Nanobody recognition of a nuclear transport factor 2 family protein

The site on this nuclear transport factor 2 family protein from Actinomycetota posed a problem of mixed chemistry. Its helices, strands and loops set aliphatic and aromatic side chains among acidic and basic ones. Covering nonpolar surface is generally favorable, but stripping water from a polar group is costly unless a new partner replaces it.

Target sequence: MSTRETVDRFLDALGRLEEHEEVDPLVELFADDVRVDTATATDALRGSDGARKLWQEDRELFRSVSSEFRNQVVEGDVAILEWQRTAEGQDGGDLSHPGVTVLEVDGDRIARFAVYFDAARLHVRKPG

Starting nanobody: EVQLVESGGGLVQAGGSLRLSCVASGITDPGNPMAWYRQPPGNERDWVATIGLLSAISADSVKGRFTVSRDNAKNTLYLQMNSLEPEDTATYYCWDKEDDIWGQGTLVTVSS

Predicted complex (target, then binder):
């Protein structure tokens, strides 16, 4: 299975999680020893149990959520996915913000998953 | 036992910025959603923002001005508050939703 094919399966599984709260198809794409990083965490979650917790608890924050992917770049075993997420929170409020996901693929499994929102911020603002 | 301690509050002029911190001690689950609430003087506690590992959500009243973030290596939740207005004056609390634990709060006063 090519890296592109694994990315496509990830995107489909994410859509199922978002639309139908089906977490298992997404977790099954992750390696047993997957490493999970976030923008601020040096204590990444590890393993398929960590991946399940990550996705399950994130989905539970929202009454509805949808990710729209813009740029997708696949080079070798690495994918960079730029997205815009929109959602309605369980406790109120709504969000719409961009982010970036990095996938490192080993065979047909995701070996590293990293997510950055506000993470690319170098505290540089547009002039004026 | 898990304890949450907020810091970073103080007096600031309108238009200014502050960064609040909430340090968790004890055994915590690094994936737990965390939230900020605020209690203006004489009012009830209002939701400000919630952060999980993959997403963050803010109340409409602070959207675009406040940014929630976390550093799991330091067990610390942050609230960056920009473009502060007098109506942002409140005691700010952090909350671990899964464990239902609140901090003691940190006072933010925004002068006009």
């Amino acid at each position: 299975m090519s890296t592109r094919e694994t990315v496509d399966r990830f995107l489909d599984a994410l859509g199922r999680l978002e639309e139908h709260e089906e977490v298992d198809p997404l977790v099954e794409l992750f390696a047993d020893d997957v490493r999970v990083d976030t923008a601020t965490a040096t204590d990444a979650l590890r393993g398929s149990d960590g991946a399940r917790k990550l996705w399950q608890e994130d989905r539970e924050l929202f009454r509805s959520v949808s990710s729209e992917f813009r740029n997708q770049v696949v080079e070798g075993d690495v994918a960079i996915l730029e997205w815009q997420r929109t959602a309605e929170g369980q406790d109120g409020g709504d969000l719409s913000h961009p982010g970036v996901t990095v996938l490192e693929v080993d065979g047909d499994r995701i070996a590293r998953f990293a997510v950055y929102f506000d993470a690319a911020r170098l505290h540089v603002r547009k002039p004026g | 036992e898990v304890q949450l301690v907020e810091s970073g509050g103080g007096l600031v002029q309108a238009g200014g910025s502050l960064r609040l911190s909430c340090v968790a001690s004890g055994i915590t689950d690094p994936g737990n959603p965390m939230a900020w609430y605020r209690q203006p003087p004489g009012n009830e506690r209002d939701w400000v923002a919630t952060i999980g590992l993959l997403s963050a959500i803010s109340a409409d009243s602070v959207k675009g001005r406040f940014t929630v973030s976390r550093d799991n290596a330091k067990n610390t939740l942050y609230l960056q508050m920009n473009s502060l207005e007098p109506e942002d004056t409140a005691t700010y609390y952090c909350w671990d939703k899964e464990d239902d634990i609140w901090g003691q709060g940190t006072l933010v006063t925004v002068s006009s």

All structures and effects on binding came from computation, and none was tested at the bench. Residues were numbered sequentially along each chain, without antibody conventions. The starting binder met the target mainly through its CDR2 loop, and each mutant was made from and compared with the incumbent, the best design up to that point.

1. L53Y and S55W put aromatic rings into CDR2. Binder Leu53 had rested on target Thr38, Leu45 and Leu54, while binder Ser55 had hydrogen-bonded to target Asp58 and Arg85 and touched Phe62. The mutant ranked lower. It could not be placed reliably on the target, perhaps because one or both rings crowded the loop.

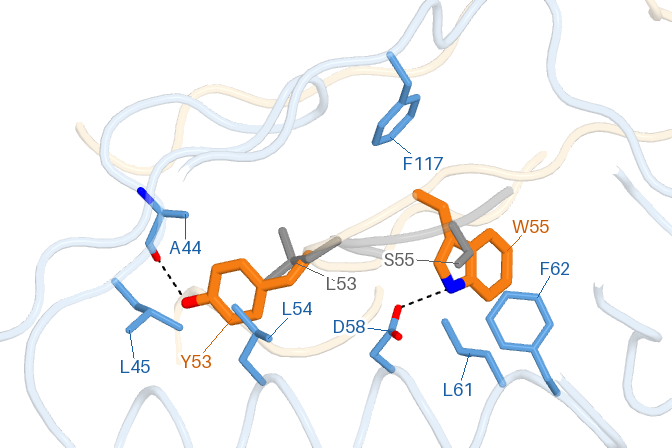
L53Y and S55W near target Leu45, Leu54, Asp58 and Phe62, with old side chains in gray, new ones in orange and target residues in blue. Throughout, dashed lines are the polar contacts of just the one model drawn; the description keeps to bonds found in a majority of the models.

2. G31E replaced a CDR1 glycine that grazed target Lys53 and Glu57, and S55F replaced the serine bonded to target Asp58 and Arg85. This pair ranked worse, and its binding mode was uncertain. Either the added charge or the bulky ring could have been responsible.

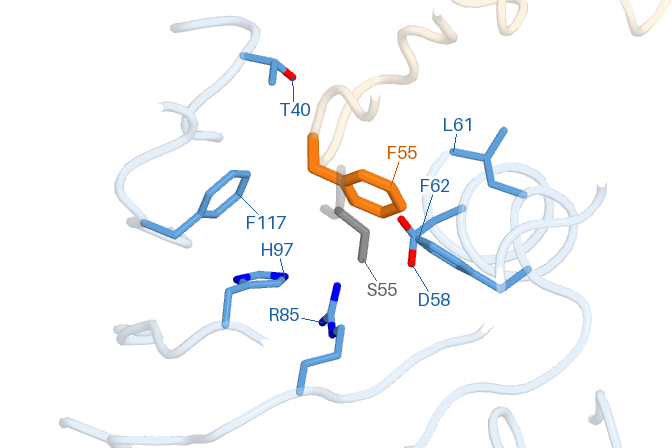
S55F beside target Asp58, Phe62 and Arg85.

3. In CDR2, G52K lengthened a residue that only brushed target Leu61, while I57S shortened one lying against target Gly93, Asp94 and Leu95. Binding was predicted to be weaker. No dependable pose emerged, leaving crowding by the lysine and loss of the isoleucine's packing as untested explanations.

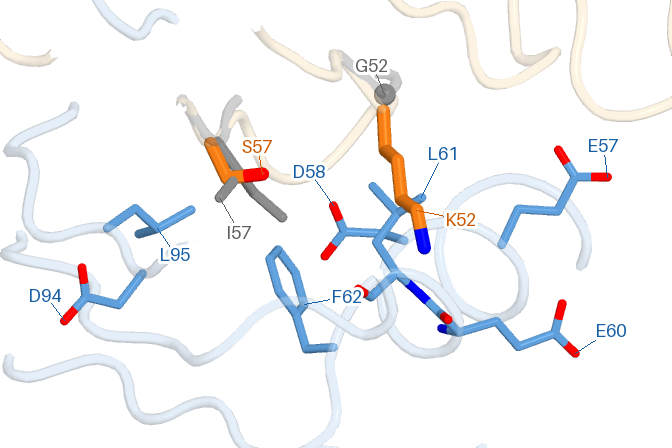
I57S and G52K, laid onto the incumbent's pose, near target Leu61, Asp94 and Leu95.

4. S55M exchanged the serine facing target Asp58 and Arg85 for a long thioether, and A56G removed a methyl group in slight contact with target Leu95 and Phe117. The mutant ranked below the incumbent. Its placement was too doubtful to interpret, although glycine generally makes a loop more costly to order.

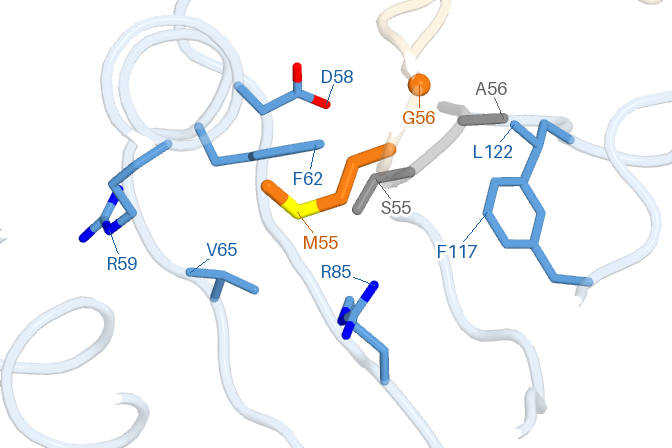
S55M and A56G near target Asp58, Phe62, Arg85 and Phe117.

5. S55A removed only the hydroxyl through which binder Ser55 had bonded to target Asp58 and Arg85. The mutant was predicted to bind more tightly and became the incumbent. Ala55 kept the contact with target Phe62, and elsewhere binder Glu98 came near the like-charged target Glu60. The lost hydrogen bonds had apparently not repaid the cost of desolvating the hydroxyl.

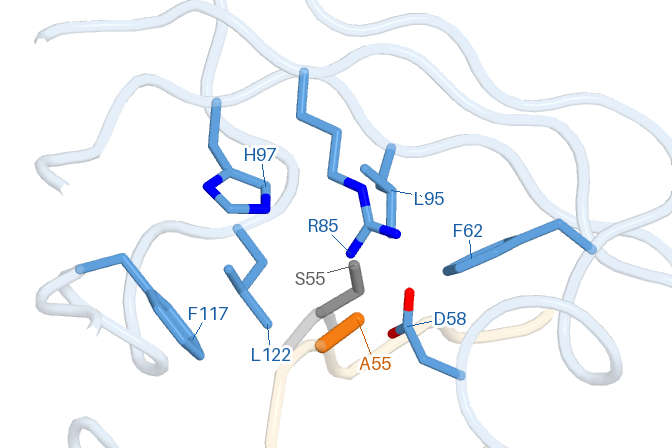
S55A among target Asp58, Phe62 and Arg85.

6. G52M and L54F enlarged two CDR2 residues. Binder Gly52 had scarcely met target Leu61, whereas binder Leu54 had nestled against target Leu54, Trp55, Asp58 and Val115. The result ranked far worse. With no credible pose, a clash at either position remained a conjecture.

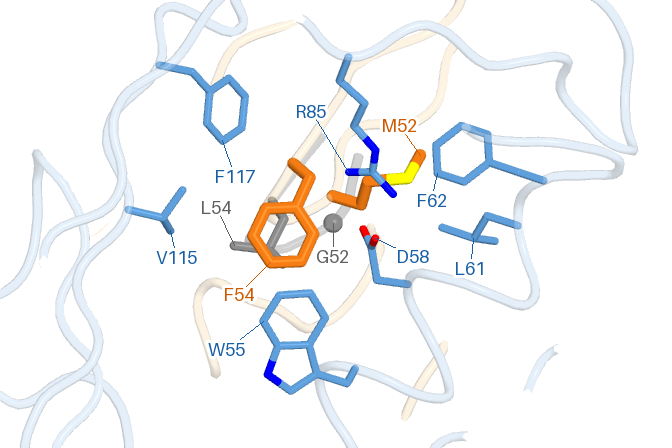
L54F and G52M near target Trp55, Asp58, Leu61 and Val115.

7. N32W replaced a CDR1 asparagine hydrogen-bonded to target Lys53, and E98H replaced a CDR3 glutamate close to the acidic target Glu57 and Glu60. The mutant ranked lower. Trp32 lay against target Lys53, Leu54 and Glu57, and His98 bonded to target Glu57. However, the pose shifted and binder Asp29 lost its salt bridge to target Lys53, which may have outweighed the local gains.

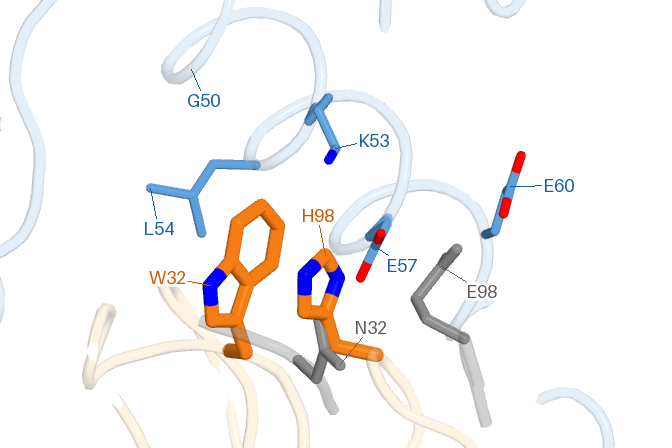
N32W and E98H beside target Lys53, Leu54, Glu57 and Glu60.

8. A56L and I57L placed consecutive leucines in CDR2. Binder Ala56 had hardly reached target Leu95 and Leu122, and binder Ile57 had lain along target Gly93, Asp94 and Leu95. This mutant ranked higher, and both mutations were carried forward. Leu56 reached target Thr40, Phe117 and Leu122, while Leu57 met target Phe62 and Leu95. Together they probably buried more nonpolar surface.

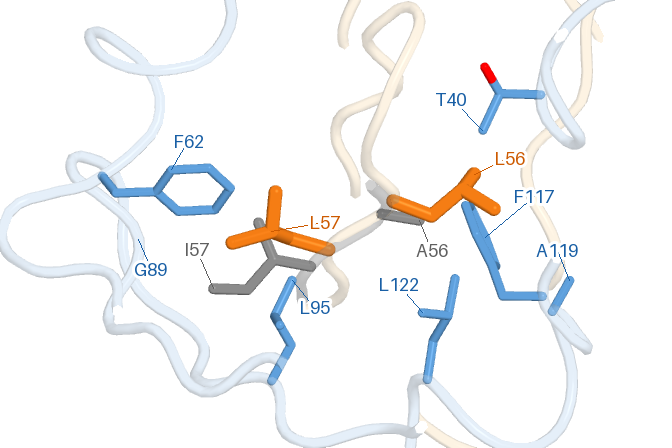
I57L and A56L among target Thr40, Phe62, Leu95, Phe117 and Leu122.

9. L54M altered the binder leucine enclosed by target Thr38, Leu54, Trp55, Asp58, Phe113 and Val115, and S58Y altered a serine that skimmed target Gly93 and His123. Predicted binding tightened, giving a new incumbent. Met54 kept the same neighbors and the backbone hydrogen bond to target Arg85, Tyr58 made little contact, and binder Lys97 gained a salt bridge to target Asp91. The flexible methionine may have fitted the pocket better, but the contacts did not establish which mutation helped.

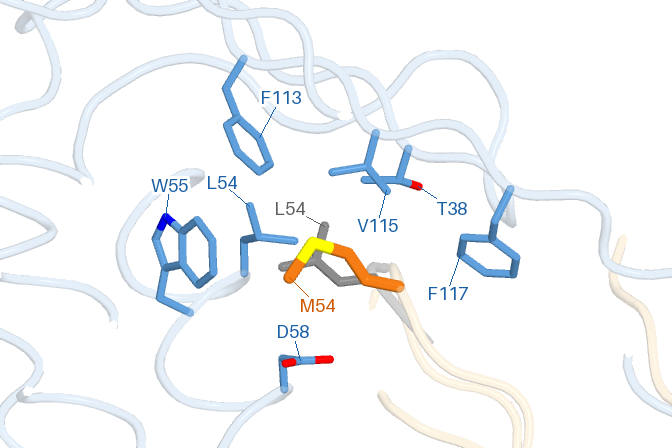
L54M surrounded by target Thr38, Leu54, Trp55, Phe113 and Val115.

10. M54Y put a phenol in place of the methionine in that pocket, and Y58H changed the tyrosine that grazed target Gly93. The mutant was predicted to bind much more weakly. Tyr54 lacked the contacts with target Leu54 and Phe113, and its backbone bonded to target Thr40 instead of Arg85. His58 stayed peripheral, and binder Lys97 lost its salt bridge. A poorly fitting ring at position 54 was plausible, given the earlier phenylalanine mutant, although neither ring was tested alone.

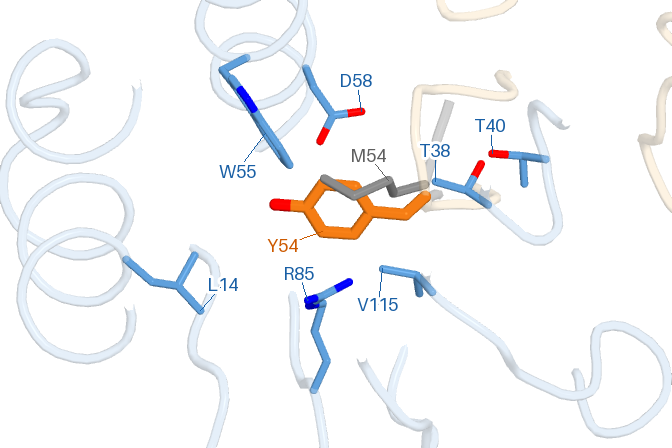
M54Y near target Thr38, Thr40, Trp55, Arg85 and Val115.

11. L56I rearranged the binder side chain touching target Thr40, Ala119 and Leu122, and L57N made polar the one touching target Phe62, Asp94 and Leu95. The pair ranked worse. Ile56 no longer reached target Ala119, and Asn57 gave up its former neighbors to bond with the backbone of target Gly93. That bond seemed poor compensation for the lost nonpolar packing.

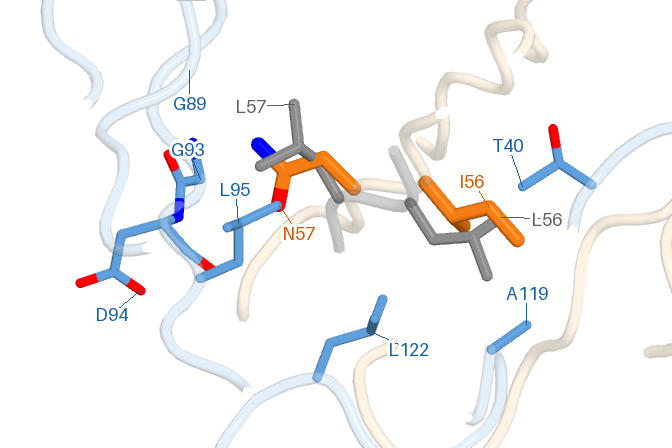
L57N and L56I near target Thr40, Gly93, Leu95 and Leu122.

12. A55S restored the hydroxyl to the binder residue resting on target Phe62, and L56V shortened the leucine against target Thr40, Ala119 and Leu122. The mutant ranked far lower. Ser55 again bonded to target Asp58 and Arg85, but Val56 only grazed target Thr40 and Leu95. The burden of the hydroxyl, inferred earlier, was probably compounded by a side chain too short to fill its space.

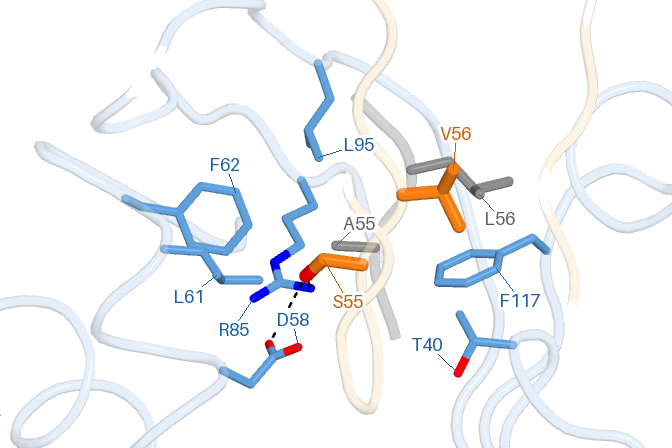
A55S and L56V near target Thr40, Asp58, Phe62 and Arg85.

13. G31I gave a side chain to the binder glycine near target Lys53 and Glu57. L53P replaced a leucine that touched target Leu45 and Leu54 and made backbone hydrogen bonds to target Thr38 and Thr40. The mutant ranked better and took over as incumbent. Ile31 covered target Leu45, Lys53 and Leu54, while Pro53 kept the backbone bonds and met target Leu54, Glu57 and Asp58. Binder Lys97 traded target Asp91 for salt bridges to Glu57 and Glu60. Added packing and a stiffer CDR2 could both have contributed.

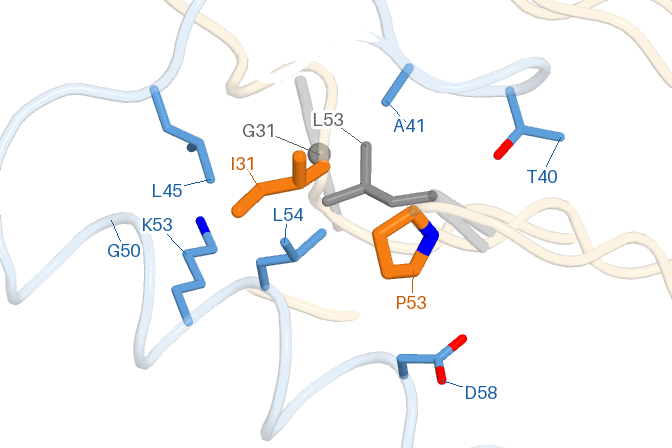
L53P and G31I beside target Thr40, Leu45, Lys53, Leu54 and Asp58.

14. G52R was made alone, at the binder glycine whose backbone bonded to target Thr40. Predicted binding was far weaker. Arg52 kept that bond and reached target Leu61, but binder Pro33 lost its contact with that leucine, and binder Asp29 and Trp47 also lost packing. As with lysine and methionine, there appeared to be no room for a long side chain without disturbing the neighbors.

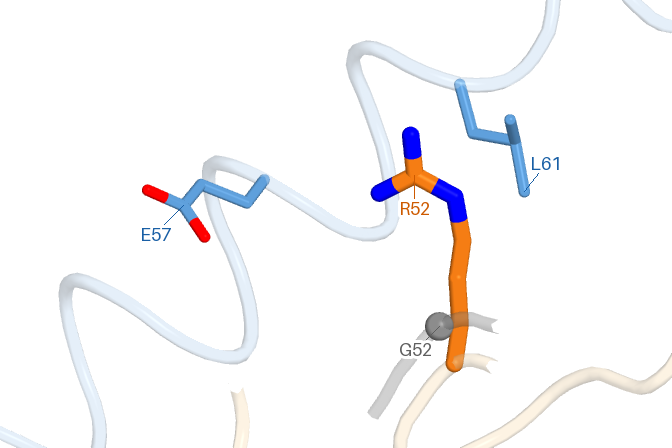
G52R next to target Glu57 and Leu61.

15. P53Q and M54Q introduced amides where the binder's proline had met target Leu54, Glu57 and Asp58 and its methionine had filled the adjoining pocket. The mutant ranked lower. Both glutamines made backbone bonds to target Asp58, but Gln54 lacked the packing on target Thr38 and Val115, and binder Lys97 lost its salt bridges. An amide was probably a poor substitute for a thioether in such nonpolar surroundings.

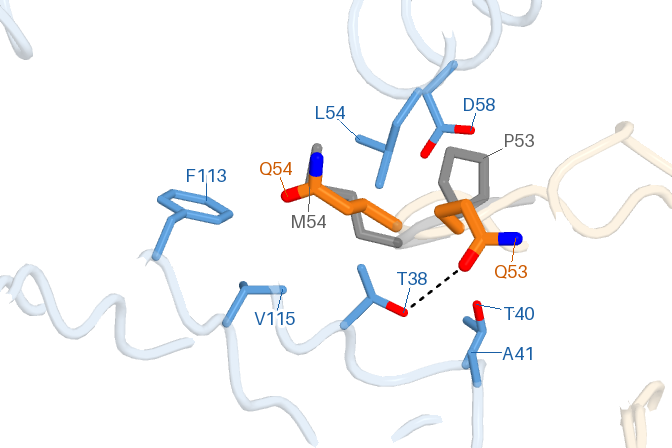
M54Q and P53Q among target Thr38, Leu54, Asp58, Phe113 and Val115.

16. I51K charged the CDR2 residue lying on target Thr40, and A55Y enlarged the one lying on target Phe62. This combination ranked worse. Lys51 bonded to the backbone of target Thr40, and Tyr55 packed widely and bonded to target Arg85 and His97. Yet binder Met54 lost its bond to target Arg85, and binder Leu56 parted from target Ala119 and Leu122, suggesting that the ring gained its contacts at its neighbors' expense.

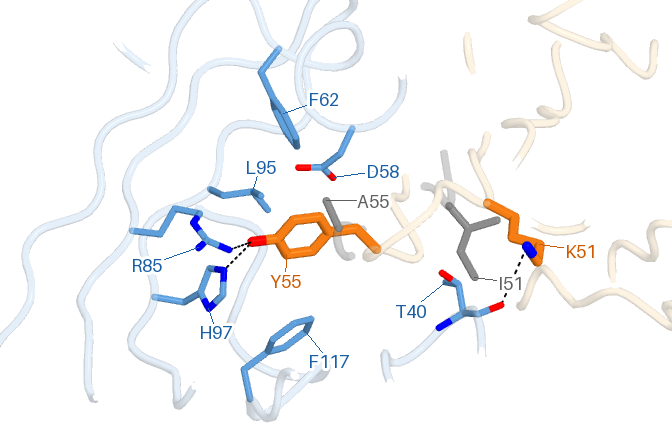
A55Y and I51K near target Thr40, Phe62, Arg85, His97 and Phe117.

17. I31V trimmed one carbon from the binder residue covering target Leu45, Lys53 and Leu54. The ranking was essentially unchanged, and the incumbent stayed. Val31 touched the same residues, so the extra carbon seemed dispensable.

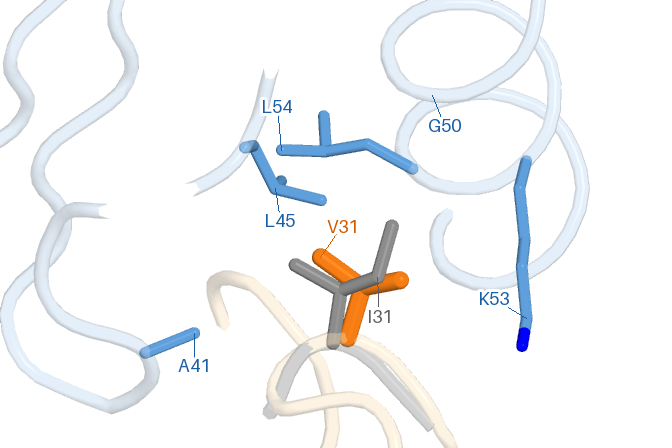
I31V against target Leu45, Lys53 and Leu54.

18. P33A removed the CDR1 proline ring that rested on target Glu57 and Leu61. The mutant was predicted to bind more weakly. Ala33 made a backbone bond to target Glu57 but lost the packing, and the salt bridges from binder Lys97 to target Glu57 and binder Glu98 to target Lys53 disappeared. The proline had probably both covered the helix and steadied its own loop.

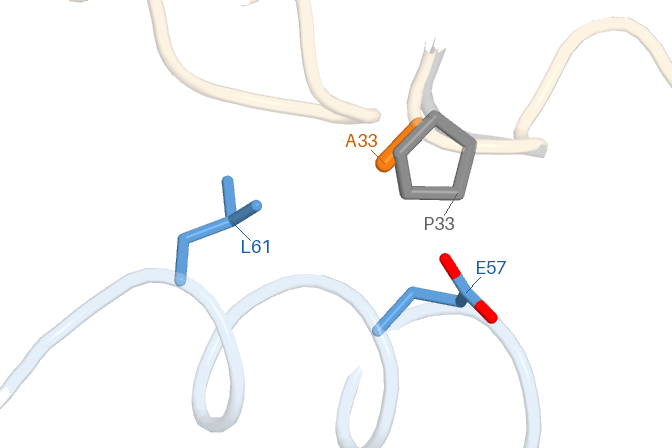
P33A beside target Glu57 and Leu61.

19. I51E placed an acid at the binder position touching target Thr40, and P53L returned leucine in place of the proline against target Leu54, Glu57 and Asp58. The mutant ranked lower. Glu51 still touched target Thr40 and Leu53 kept the backbone bonds, but binder Ile31 and Pro33 lost packing and binder Met54 lost its bond to target Arg85. Either the new charge or a looser loop might have unsettled the fit.

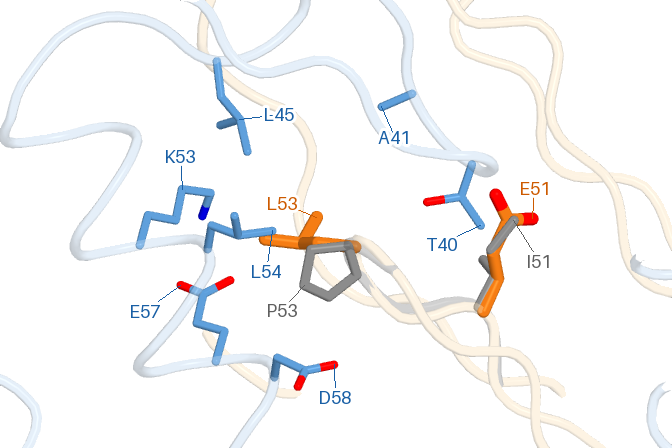
P53L and I51E near target Thr40, Lys53, Leu54 and Glu57.

The best design overall was mutant 13, carrying G31I, L53P, L54M, S55A, A56L, I57L and S58Y. It ranked far higher than the starting nanobody, and its interface was predicted with confidence.

Final sequence: EVQLVESGGGLVQAGGSLRLSCVASGITDPINPMAWYRQPPGNERDWVATIGPMALLYADSVKGRFTVSRDNAKNTLYLQMNSLEPEDTATYYCWDKEDDIWGQGTLVTVSS

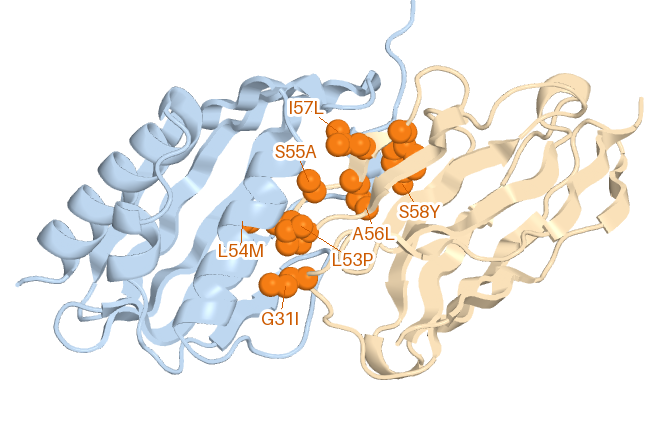
The whole final complex, with the target in pale blue, the binder in pale orange and side chains that differ from the start as orange spheres.

The predictions favored a closely fitted, largely nonpolar CDR2. Glycine at binder position 52 and proline at 53 accompanied backbone bonds to target Thr38 and Thr40. Position 54 suited a flexible nonpolar chain such as methionine, against target Leu54, Trp55, Phe113 and Val115. Position 55 favored alanine beside target Phe62, and leucines at 56 and 57 covered target Leu122 and Leu95, respectively. In CDR1, isoleucine or valine served at 31 and proline at 33. Around this core, binder Asp29 and Glu98 paired with target Lys53, and binder Lys97 with target Glu57 and Glu60.

The predictions disfavored long side chains at binder position 52 and a hydroxyl at 55. On the weaker evidence of paired mutations, they also disfavored charge at 51, aromatic rings at 53 to 55, shorter or β-branched residues at 56, and polar groups at 54 and 57. Throughout the series, new hydrogen bonds did not appear to compensate for disturbed packing.